Interviewer: What chemical problem does this site pose?

Designer: The target is an AMP-binding protein from Streptomyces, possibly just one domain of it. The site is a largely helical, polar surface rich in arginine, so a binder has to accommodate positive charges while finding something to pack against. Every effect I describe is computed, by comparing predicted interfaces, rather than measured.

Interviewer: Here is the target: MNHGDPRTLTFLFEECARRLPGHAALEFEGELLSYGELNRSASRLDHFLRNSGGVRPDDRVAILVRRPPDVVIAMLATLKAGGAYVPLDPDNPPGVTQRIVEDVAPKGVAVEHRAIVNTLMWRNS

And here is the starting nanobody, numbered sequentially along the chain rather than by an antibody scheme: EVQLVESGGGVVQPGGSLRLSCVASRITDSDYWMAWYRQTPGNQRDWLATITDDGKPNYADSVKGRFTVSRDNAKNTVYLQMNSLRPEDTALYYCRDVDNFYWGQGTLVTVSS

Predicted structure:
Amino acid sequence: MNHGDPRTLTFLFEECARRLPGHAALEFEGELLSYGELNRSASRLDHFLRNSGGVRPDDRVAILVRRPPDVVIAMLATLKAGGAYVPLDPDNPPGVTQRIVEDVAPKGVAVEHRAIVNTLMWRNS
Amino acid sequence: EVQLVESGGGVVQPGGSLRLSCVASRITDSDYWMAWYRQTPGNQRDWLATITDDGKPNYADSVKGRFTVSRDNAKNTVYLQMNSLRPEDTALYYCRDVDNFYWGQGTLVTVSS
């Protein structure tokens, strides 16, 4: 099995979440997130990306998210949807970010809007 | 484990209404998202609507304004109210637990003169 294959990565993560749902998977600034919590958040975002965001396999999803746990959730959700994530630096000036988005032409942009789930989408024209 | 049972399907004339139910046998709590899908022979399941754990609905463009999803947490039941039904709404309707890839057996809706 190819370790670089996104389907392989999501499968292995989902197996951990199934077998070890209560085990700590991520720690950030004293906050612990279990495999179960990460998988649940990522699965819900995946669902949104596919069904509301229109993300299809091999679409690009830009990630403009500051908090590391939310970045991980957005990356996992994008992989679950079969897409490719493109991390954006939230410290870039808006004009730089806009140019990168125009050049990458992602299906949309995941932006931190609430604690752990981002719902803002940017459509290509 | 988790079992999902859809009901409420039947035969209805165009312009009519049906209410589908999805009963989930869960032990824990109301912290789940439920989605409705439909499938015609030879095609993939099409997403229709989702309701979050706190009751926020979302709809596919094809059914927005005609279908309403809701939930009754006391009964672990999610509903799909279907109004202004059209012949193209004829399908096998499923609910799905978004967090855990579980499907029900489906309930058949036929919209016919």
């Amino acid at each position: 099995m190819n370790h670089g294959d996104p389907r392989t990565l999501t499968f292995l993560f989902e197996e951990c979440a199934r077998r070890l749902p209560g085990h700590a998977a991520l720690e950030f600034e004293g906050e612990l997130l279990s495999y179960g919590e990460l998988n649940r958040s990522a699965s819900r975002l995946d669902h949104f990306l596919r069904n509301s965001g229109g993300v299809r396999p091999d679409d690009r999803v830009a990630i403009l998210v500051r908090r590391p746990p939310d970045v991980v959730i957005a990356m996992l959700a994008t992989l679950k949807a079969g897409g490719a994530y493109v991390p954006l630096d939230p410290d870039n000036p808006p004009g730089v970010t806009q140019r990168i988005v125009e050049d990458v032409a992602p299906k949309g942009v995941a932006v931190e809007h609430r604690a752990i789930v981002n719902t803002l989408m940017w459509r290509n024209s | 484990e988790v079992q999902l049972v859809e009901s409420g399907g039947g035969v209805v004339q165009p312009g009519g209404s049906l209410r589908l139910s999805c009963v989930a046998s869960r032990i824990t709590d109301s912290d789940y998202w439920m989605a409705w899908y439909r499938q015609t022979p030879g095609n993939q399941r099409d997403w229709l609507a989702t309701i979050t754990d706190d009751g926020k609905p979302n709809y596919a463009d094809s059914v927005k304004g005609r279908f309403t999803v809701s939930r009754d947490n006391a009964k672990n039941t999610v509903y799909l109210q279907m109004n202004s039904l059209r012949p193209e709404d004829t399908a096998l309707y499923y609910c799905r637990d978004v967090d855990n890839f579980y499907w029900g057996q489906g309930t058949l809706v036929t919209v016919s003169s």

How do they meet?

Designer: The binder's D31 in CDR1 forms salt bridges with the target's R40 and R44, and its D99 in CDR3 forms one with R44. Binder residues W33 and V98 pack against R44, while T50 and V98 contact the target's H47. The binder's W47 and N58 reach the target's N51 and S52. This is our first template, meaning the best design so far, against which replacements in the binder are judged.

Interviewer: What happens with A35P and D99Y?

Designer: The design ranks far lower, with no reliable pose. A35 in CDR1 only grazes the target's H47, whereas D99 lies against R40 and R44. Tyrosine gives up the charge that pairs with R44, and proline may distort the backbone, so either could be responsible.

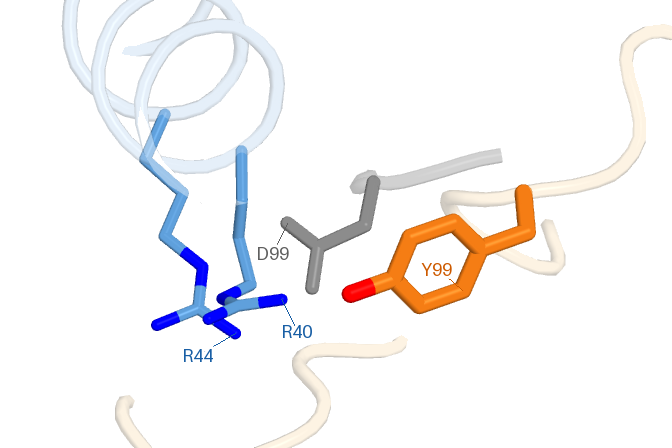
D99Y is overlaid on the template's pose near the target's R40 and R44, with the old side chain gray, the new one orange and target residues blue. The close-ups each come from a single predicted structure, whose polar contacts are dashed; the description keeps to bonds found in a majority of the models.

Interviewer: And T50F with D99I?

Designer: They are predicted to impair binding severely, and the binder cannot be placed with confidence. In the template, T50 in CDR2 hydrogen-bonds to the target's H47. Phenylalanine is much bulkier and lacks the hydroxyl, while isoleucine at 99 offers the arginines no countercharge.

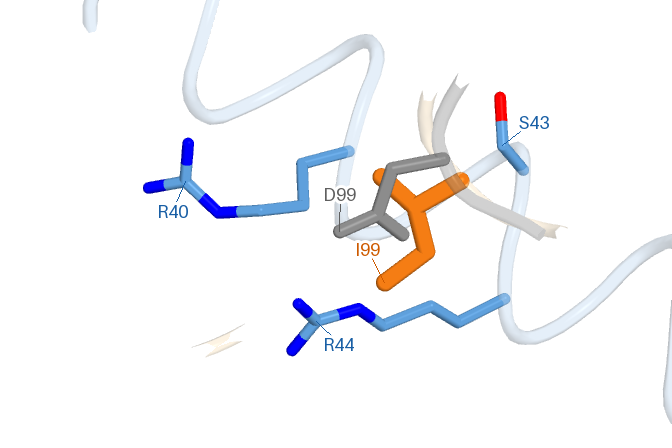
D99I is overlaid on the template's pose beside the target's R40, S43 and R44.

Interviewer: What about D31A and T50A?

Designer: This pair is predicted to be very harmful. Alanine cannot make D31's salt bridges to the target's arginines or T50's hydrogen bond to H47, and it offers less surface for packing. No convincing pose remains to show which loss matters more.

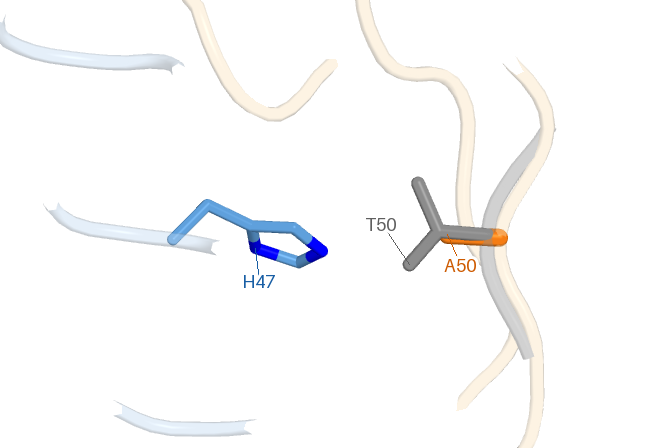
T50A is overlaid on the template's pose next to the target's H47.

Interviewer: How do A35D and D53W fare?

Designer: The design is far inferior by the score, and its placement is uncertain. A35 and CDR2's D53 only brush the target's H47 and R44 respectively, so lost contacts explain little. A charge at 35 or a large ring at 53 may be hard to accommodate.

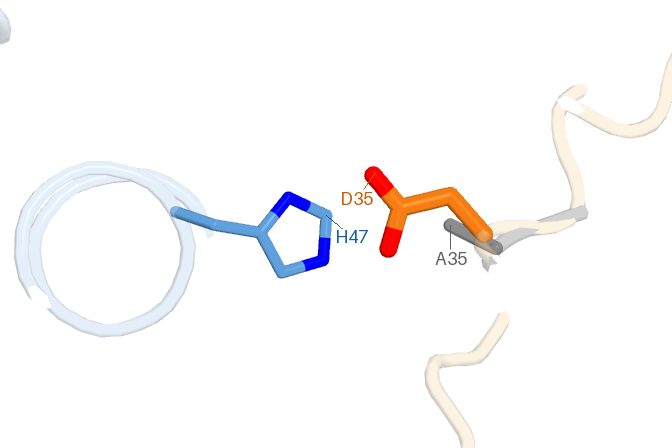
A35D is overlaid on the template's pose near the target's H47.

Interviewer: Suppose CDR1 takes Y32L and W33S.

Designer: That is expected to be a much weaker binder, without a dependable pose. Y32 hardly meets the target's R44, but W33 packs against it. An aromatic face suits arginine's flat, charged end, and serine has nothing comparable, though the leucine could also contribute.

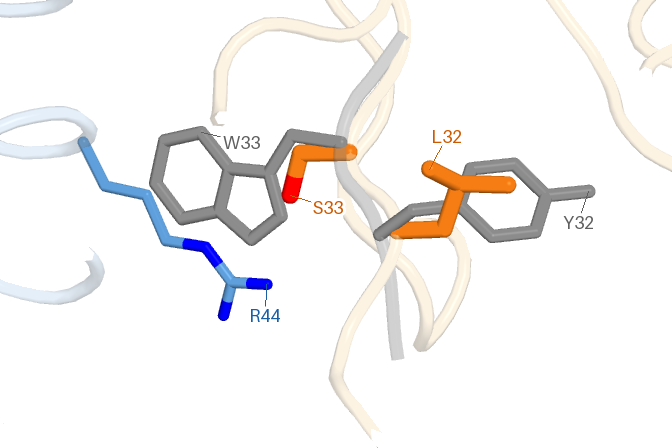
W33S and Y32L are overlaid on the template's pose beside the target's R44.

Interviewer: What do Y32D, K56H and F101T do?

Designer: The design ranks higher and becomes the template. The contacts don't explain why: position 32 still just grazes the target's R44, and neither 56 in CDR2 nor 101 in CDR3 holds a steady contact before or after. The binder's D31 even loses its salt bridge to R44. A more negative overall charge might suit this surface, but no replacement can be credited individually.

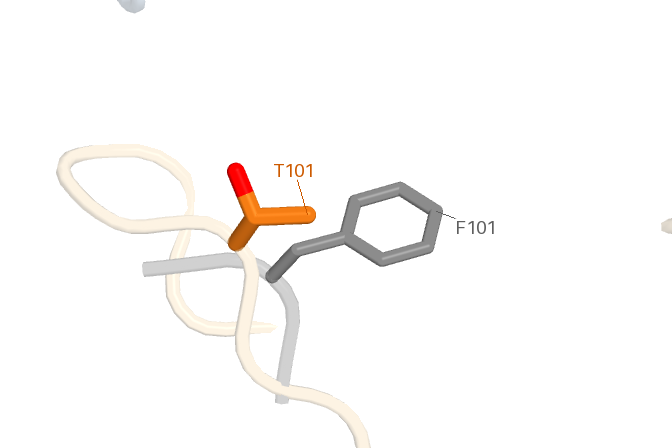
F101T is shown with no target residue close enough to be drawn.

Interviewer: From there, what about H56T and V98K?

Designer: They are predicted to impair binding greatly, leaving no credible pose. H56 has no stable contact to lose, but V98 rests against the target's H47. Lysine substitutes a long, positive chain for a compact nonpolar one near the target's arginines, which makes it the likelier culprit.

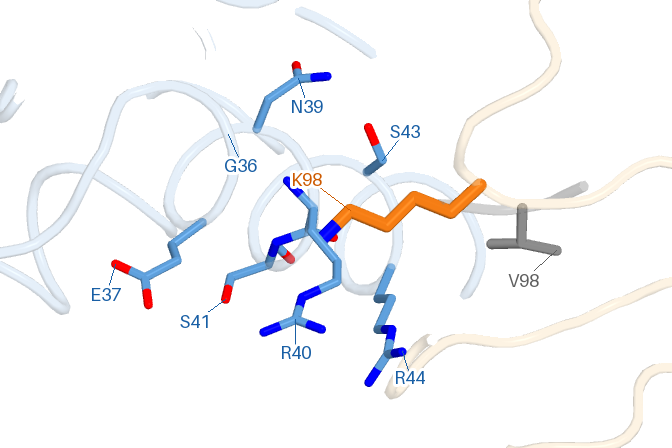
V98K is overlaid on the template's pose among target residues including N39, R40, S43 and R44.

Interviewer: And D31W with V98L?

Designer: This design ranks much lower and has no trustworthy placement. D31 only skims the target's R44 in this template, but tryptophan removes its charge and adds bulk. Leucine stays nonpolar, yet it is longer than valine and branches farther out, so it may fit poorly by H47.

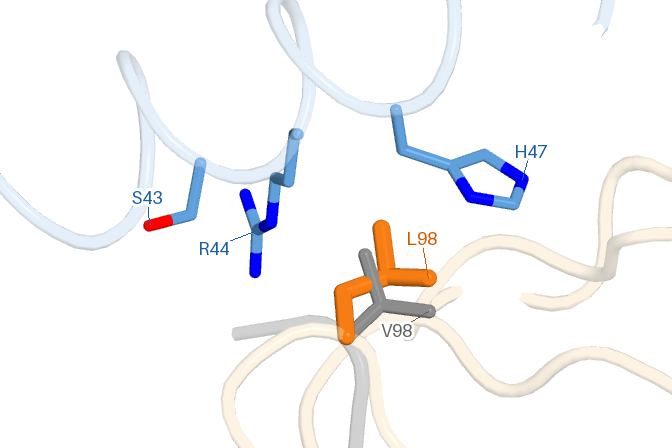
V98L is shown with the target's S43, R44 and H47.

Interviewer: How does CDR3 respond to R96H and N100K?

Designer: The pair is predicted to be helpful, and both are carried forward. Position 96 loses its faint touch on the target's H47, while 100 goes from no steady contact to brushing R18 and N39. The larger changes lie elsewhere. The binder's W33 gains packing on H47, and V98 gains packing and a backbone hydrogen bond with the target's S43, although D99 stops packing on R44. I infer that the loop settles differently against the helix.

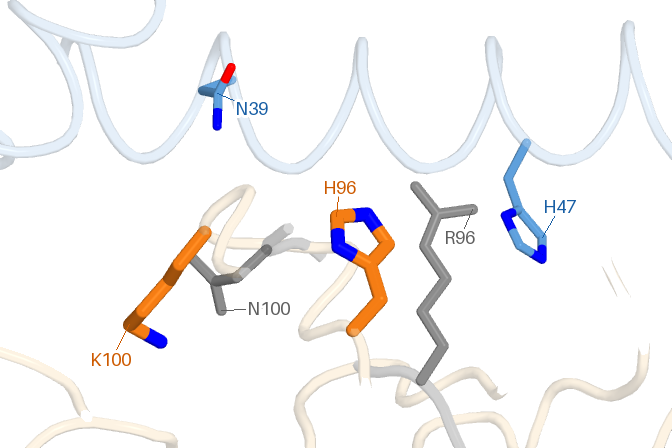
N100K and R96H are shown with the target's N39 and H47.

Interviewer: What follows from T50P and V98M?

Designer: A much weaker binder is expected, with no secure pose. Proline removes T50's hydrogen bond to the target's H47 and may disturb the strand. Methionine is longer and more flexible than valine, which could unsettle V98's fit against S43 and H47.

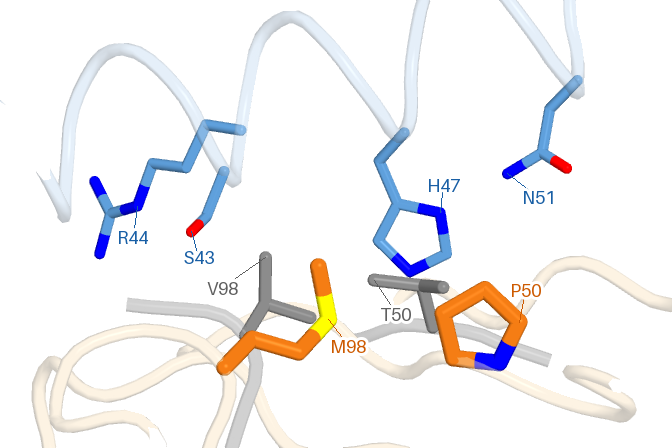
V98M and T50P are shown with the target's S43, R44, H47 and N51.

Interviewer: Consider T50D, D99N and T101A.

Designer: By the score, that is far inferior, and the pose becomes unreliable. In this template, D99 forms salt bridges with the target's R40 and R44, which neutral asparagine cannot do. T101 now packs on E14, hydrogen-bonds to N39 and S43, and makes a backbone hydrogen bond to R18. Alanine lacks its hydroxyl, and aspartate puts a charge where T50 packs on H47, so all three replacements are suspects.

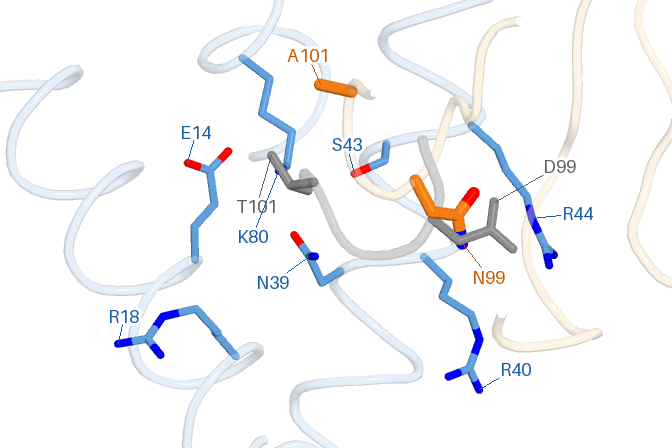
D99N and T101A are shown with target residues including E14, R18, N39, R40, S43 and R44.

Interviewer: What about T50I and D53E in CDR2?

Designer: They are predicted to improve binding, and this design is the new template. Isoleucine gives up the hydrogen bond to the target's H47 but keeps the packing, so that bond appears dispensable. The binder's framework W47 now packs on H47 too, while W33 and V98 cease to. Position 53 stays acidic and still barely reaches R44. Isoleucine branches like threonine and may make a good nonpolar seat for the histidine ring, though its effect cannot be separated from the glutamate's.

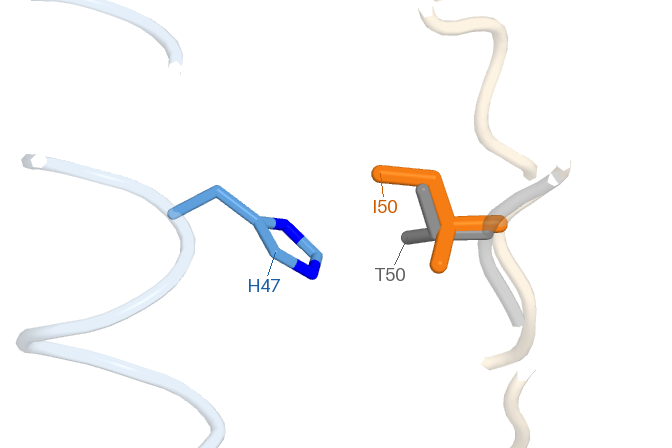
T50I is shown beside the target's H47.

Interviewer: How do W33I, V98K and T101F fare?

Designer: They rank far lower, with no clear placement. Isoleucine removes the aromatic face from the target's R44, and lysine brings positive charge where V98 packs on that same arginine. Phenylalanine restores the starting residue at 101, but it cannot make threonine's side-chain hydrogen bonds around N39 and S43.

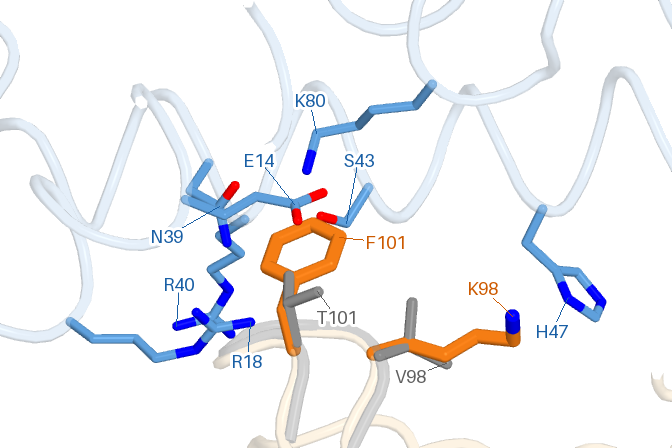
T101F and V98K are overlaid on the template's pose among target residues including E14, R18, N39, R40 and S43.

Interviewer: And E53P, D99Y and Y102E?

Designer: The combination is predicted to be very harmful and yields no convincing pose. Tyrosine at 99 again removes the salt bridge to the target's R44. Y102 in CDR3 packs against R18, and glutamate trades that ring for a charge. E53 has little contact to lose, though proline could reshape its loop.

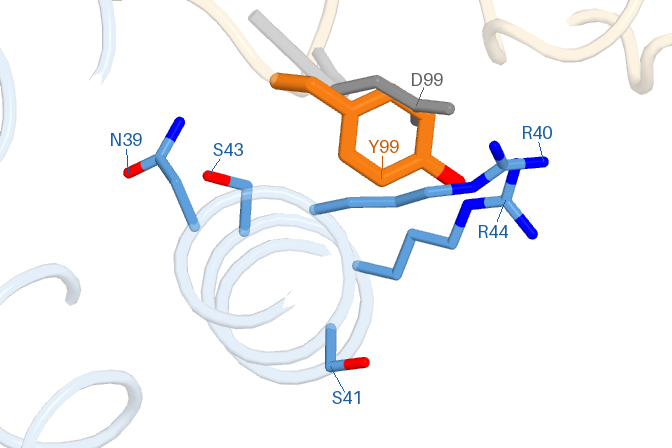
D99Y is overlaid on the template's pose near target residues including N39, R40 and R44.

Interviewer: What if Y102E is paired with V98L?

Designer: That is expected to bind much more weakly, and its pose is in doubt. Glutamate could in principle pair with the target's R18, but it lacks tyrosine's broad packing surface. Leucine may also crowd the spot where V98 meets S43 and R44.

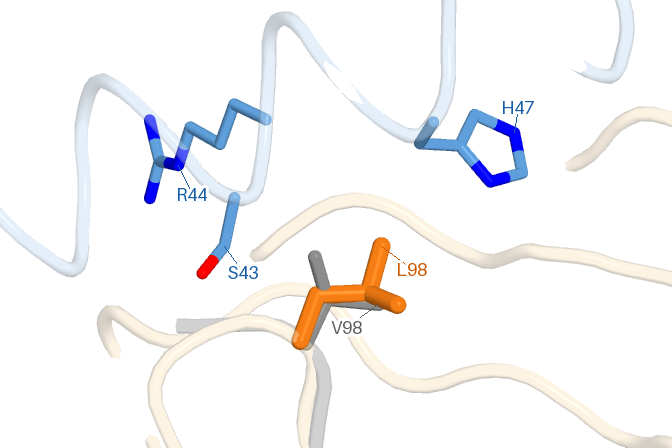
V98L is overlaid on the template's pose beside the target's S43, R44 and H47.

Interviewer: What do D99W and T101N do?

Designer: The design ranks well below the template and cannot be positioned reliably. Tryptophan puts a large neutral ring where D99 packs on the target's R40 and pairs with R44. Asparagine can hydrogen-bond, but its shape may not reproduce threonine's fit among E14, N39 and S43.

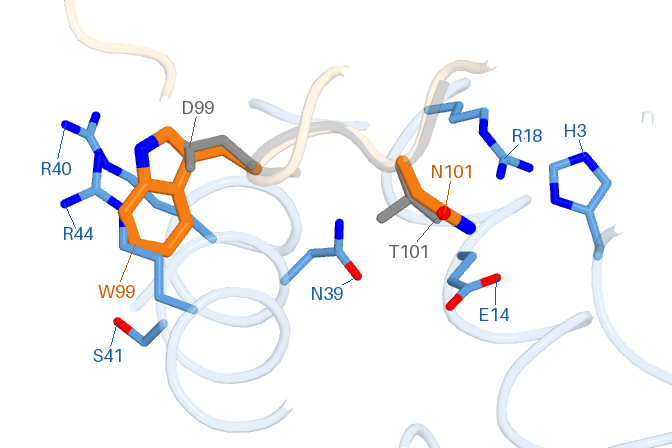
D99W and T101N are overlaid on the template's pose among target residues including E14, R18, N39, R40 and R44.

Interviewer: How about W33F with D99Y?

Designer: Binding is predicted to suffer greatly, with no dependable pose. Phenylalanine keeps an aromatic face for the target's R44, although a smaller one, while tyrosine removes the salt bridge. Both alter how the same arginine is held, so the mildness of W33F cannot be judged here.

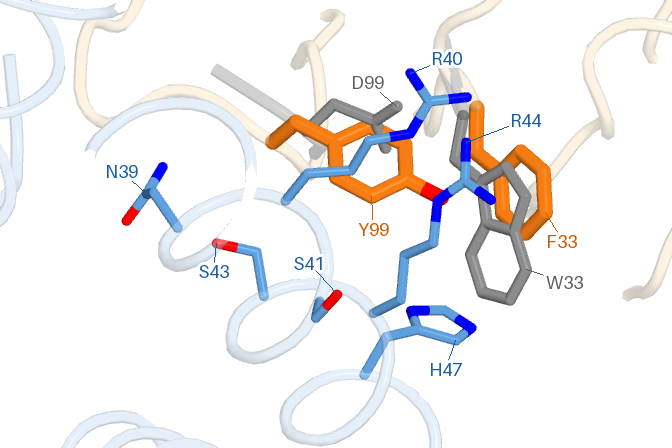
D99Y and W33F are overlaid on the template's pose near target residues including R40, R44 and H47.

Interviewer: Consider I50P, T101G and Y102L.

Designer: This is much inferior by the score, and no firm placement emerges. Proline replaces the isoleucine that packs on the target's H47. Glycine removes the side chain that meets E14, N39 and S43 and may loosen the loop, while leucine takes the aromatic ring away from R18.

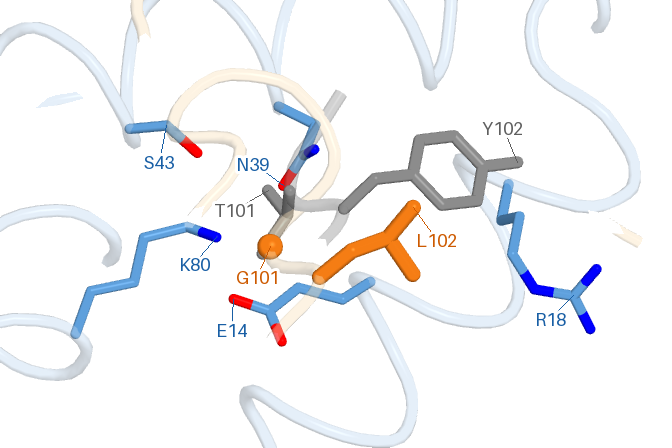
T101G and Y102L are shown with the target's E14, R18, N39, S43 and K80.

Interviewer: And W33F with D99E?

Designer: The design ranks far lower, without a reliable pose. Both replacements preserve the chemistry facing the target's R44, an aromatic ring and a negative charge. Geometry therefore seems to matter: the smaller ring, the longer acid or both may spoil the fit.

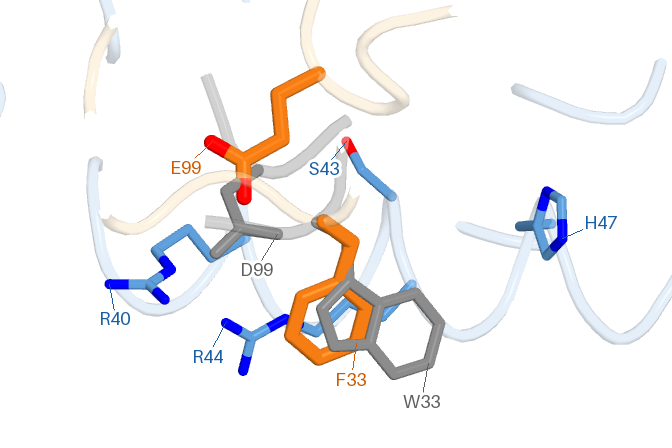
D99E and W33F are shown with the target's R40, S43, R44 and H47.

Interviewer: Which design is best overall?

Designer: The template carrying Y32D, T50I, D53E, K56H, R96H, N100K and F101T. It ranks far higher than the start and has a confidently predicted interface, though whether it really binds is unknown.

Its sequence is: EVQLVESGGGVVQPGGSLRLSCVASRITDSDDWMAWYRQTPGNQRDWLAIITEDGHPNYADSVKGRFTVSRDNAKNTVYLQMNSLRPEDTALYYCHDVDKTYWGQGTLVTVSS

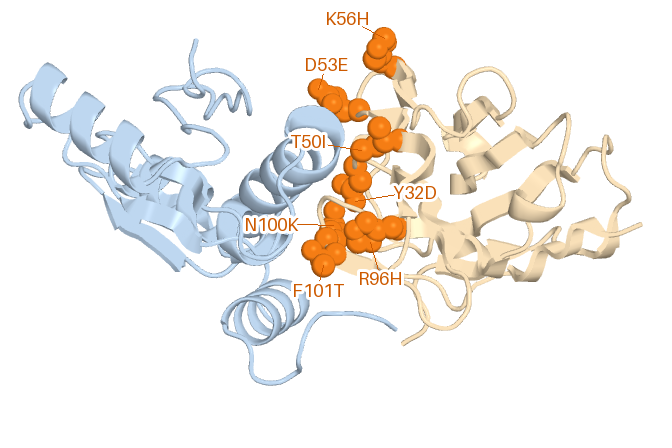
The final complex shows the target in pale blue and the binder in pale orange, with side chains that differ from the start as orange spheres.

Interviewer: What does this target want from a binder?

Designer: The predictions favor surrounding the target's R44 with a short acid at binder position 99, tryptophan at 33, compact valine at 98 and a backbone hydrogen bond from 31. CDR3 also follows the helix, with backbone hydrogen bonds from V98 to the target's S43 and from D99 to N39. A small hydroxyl-bearing residue at 101 suits N39 and S43, and an aromatic at 102 suits R18. The target's H47 is met by nonpolar packing from the binder's I50 and W47.

The predictions disfavor designs that neutralize or lengthen D99, enlarge or charge V98, shrink W33, swap out T101 or Y102, or put proline at 50. Those replacements always come with others, so each warning is an inference. The favored designs keep W33, V98 and D99 and vary the residues around them.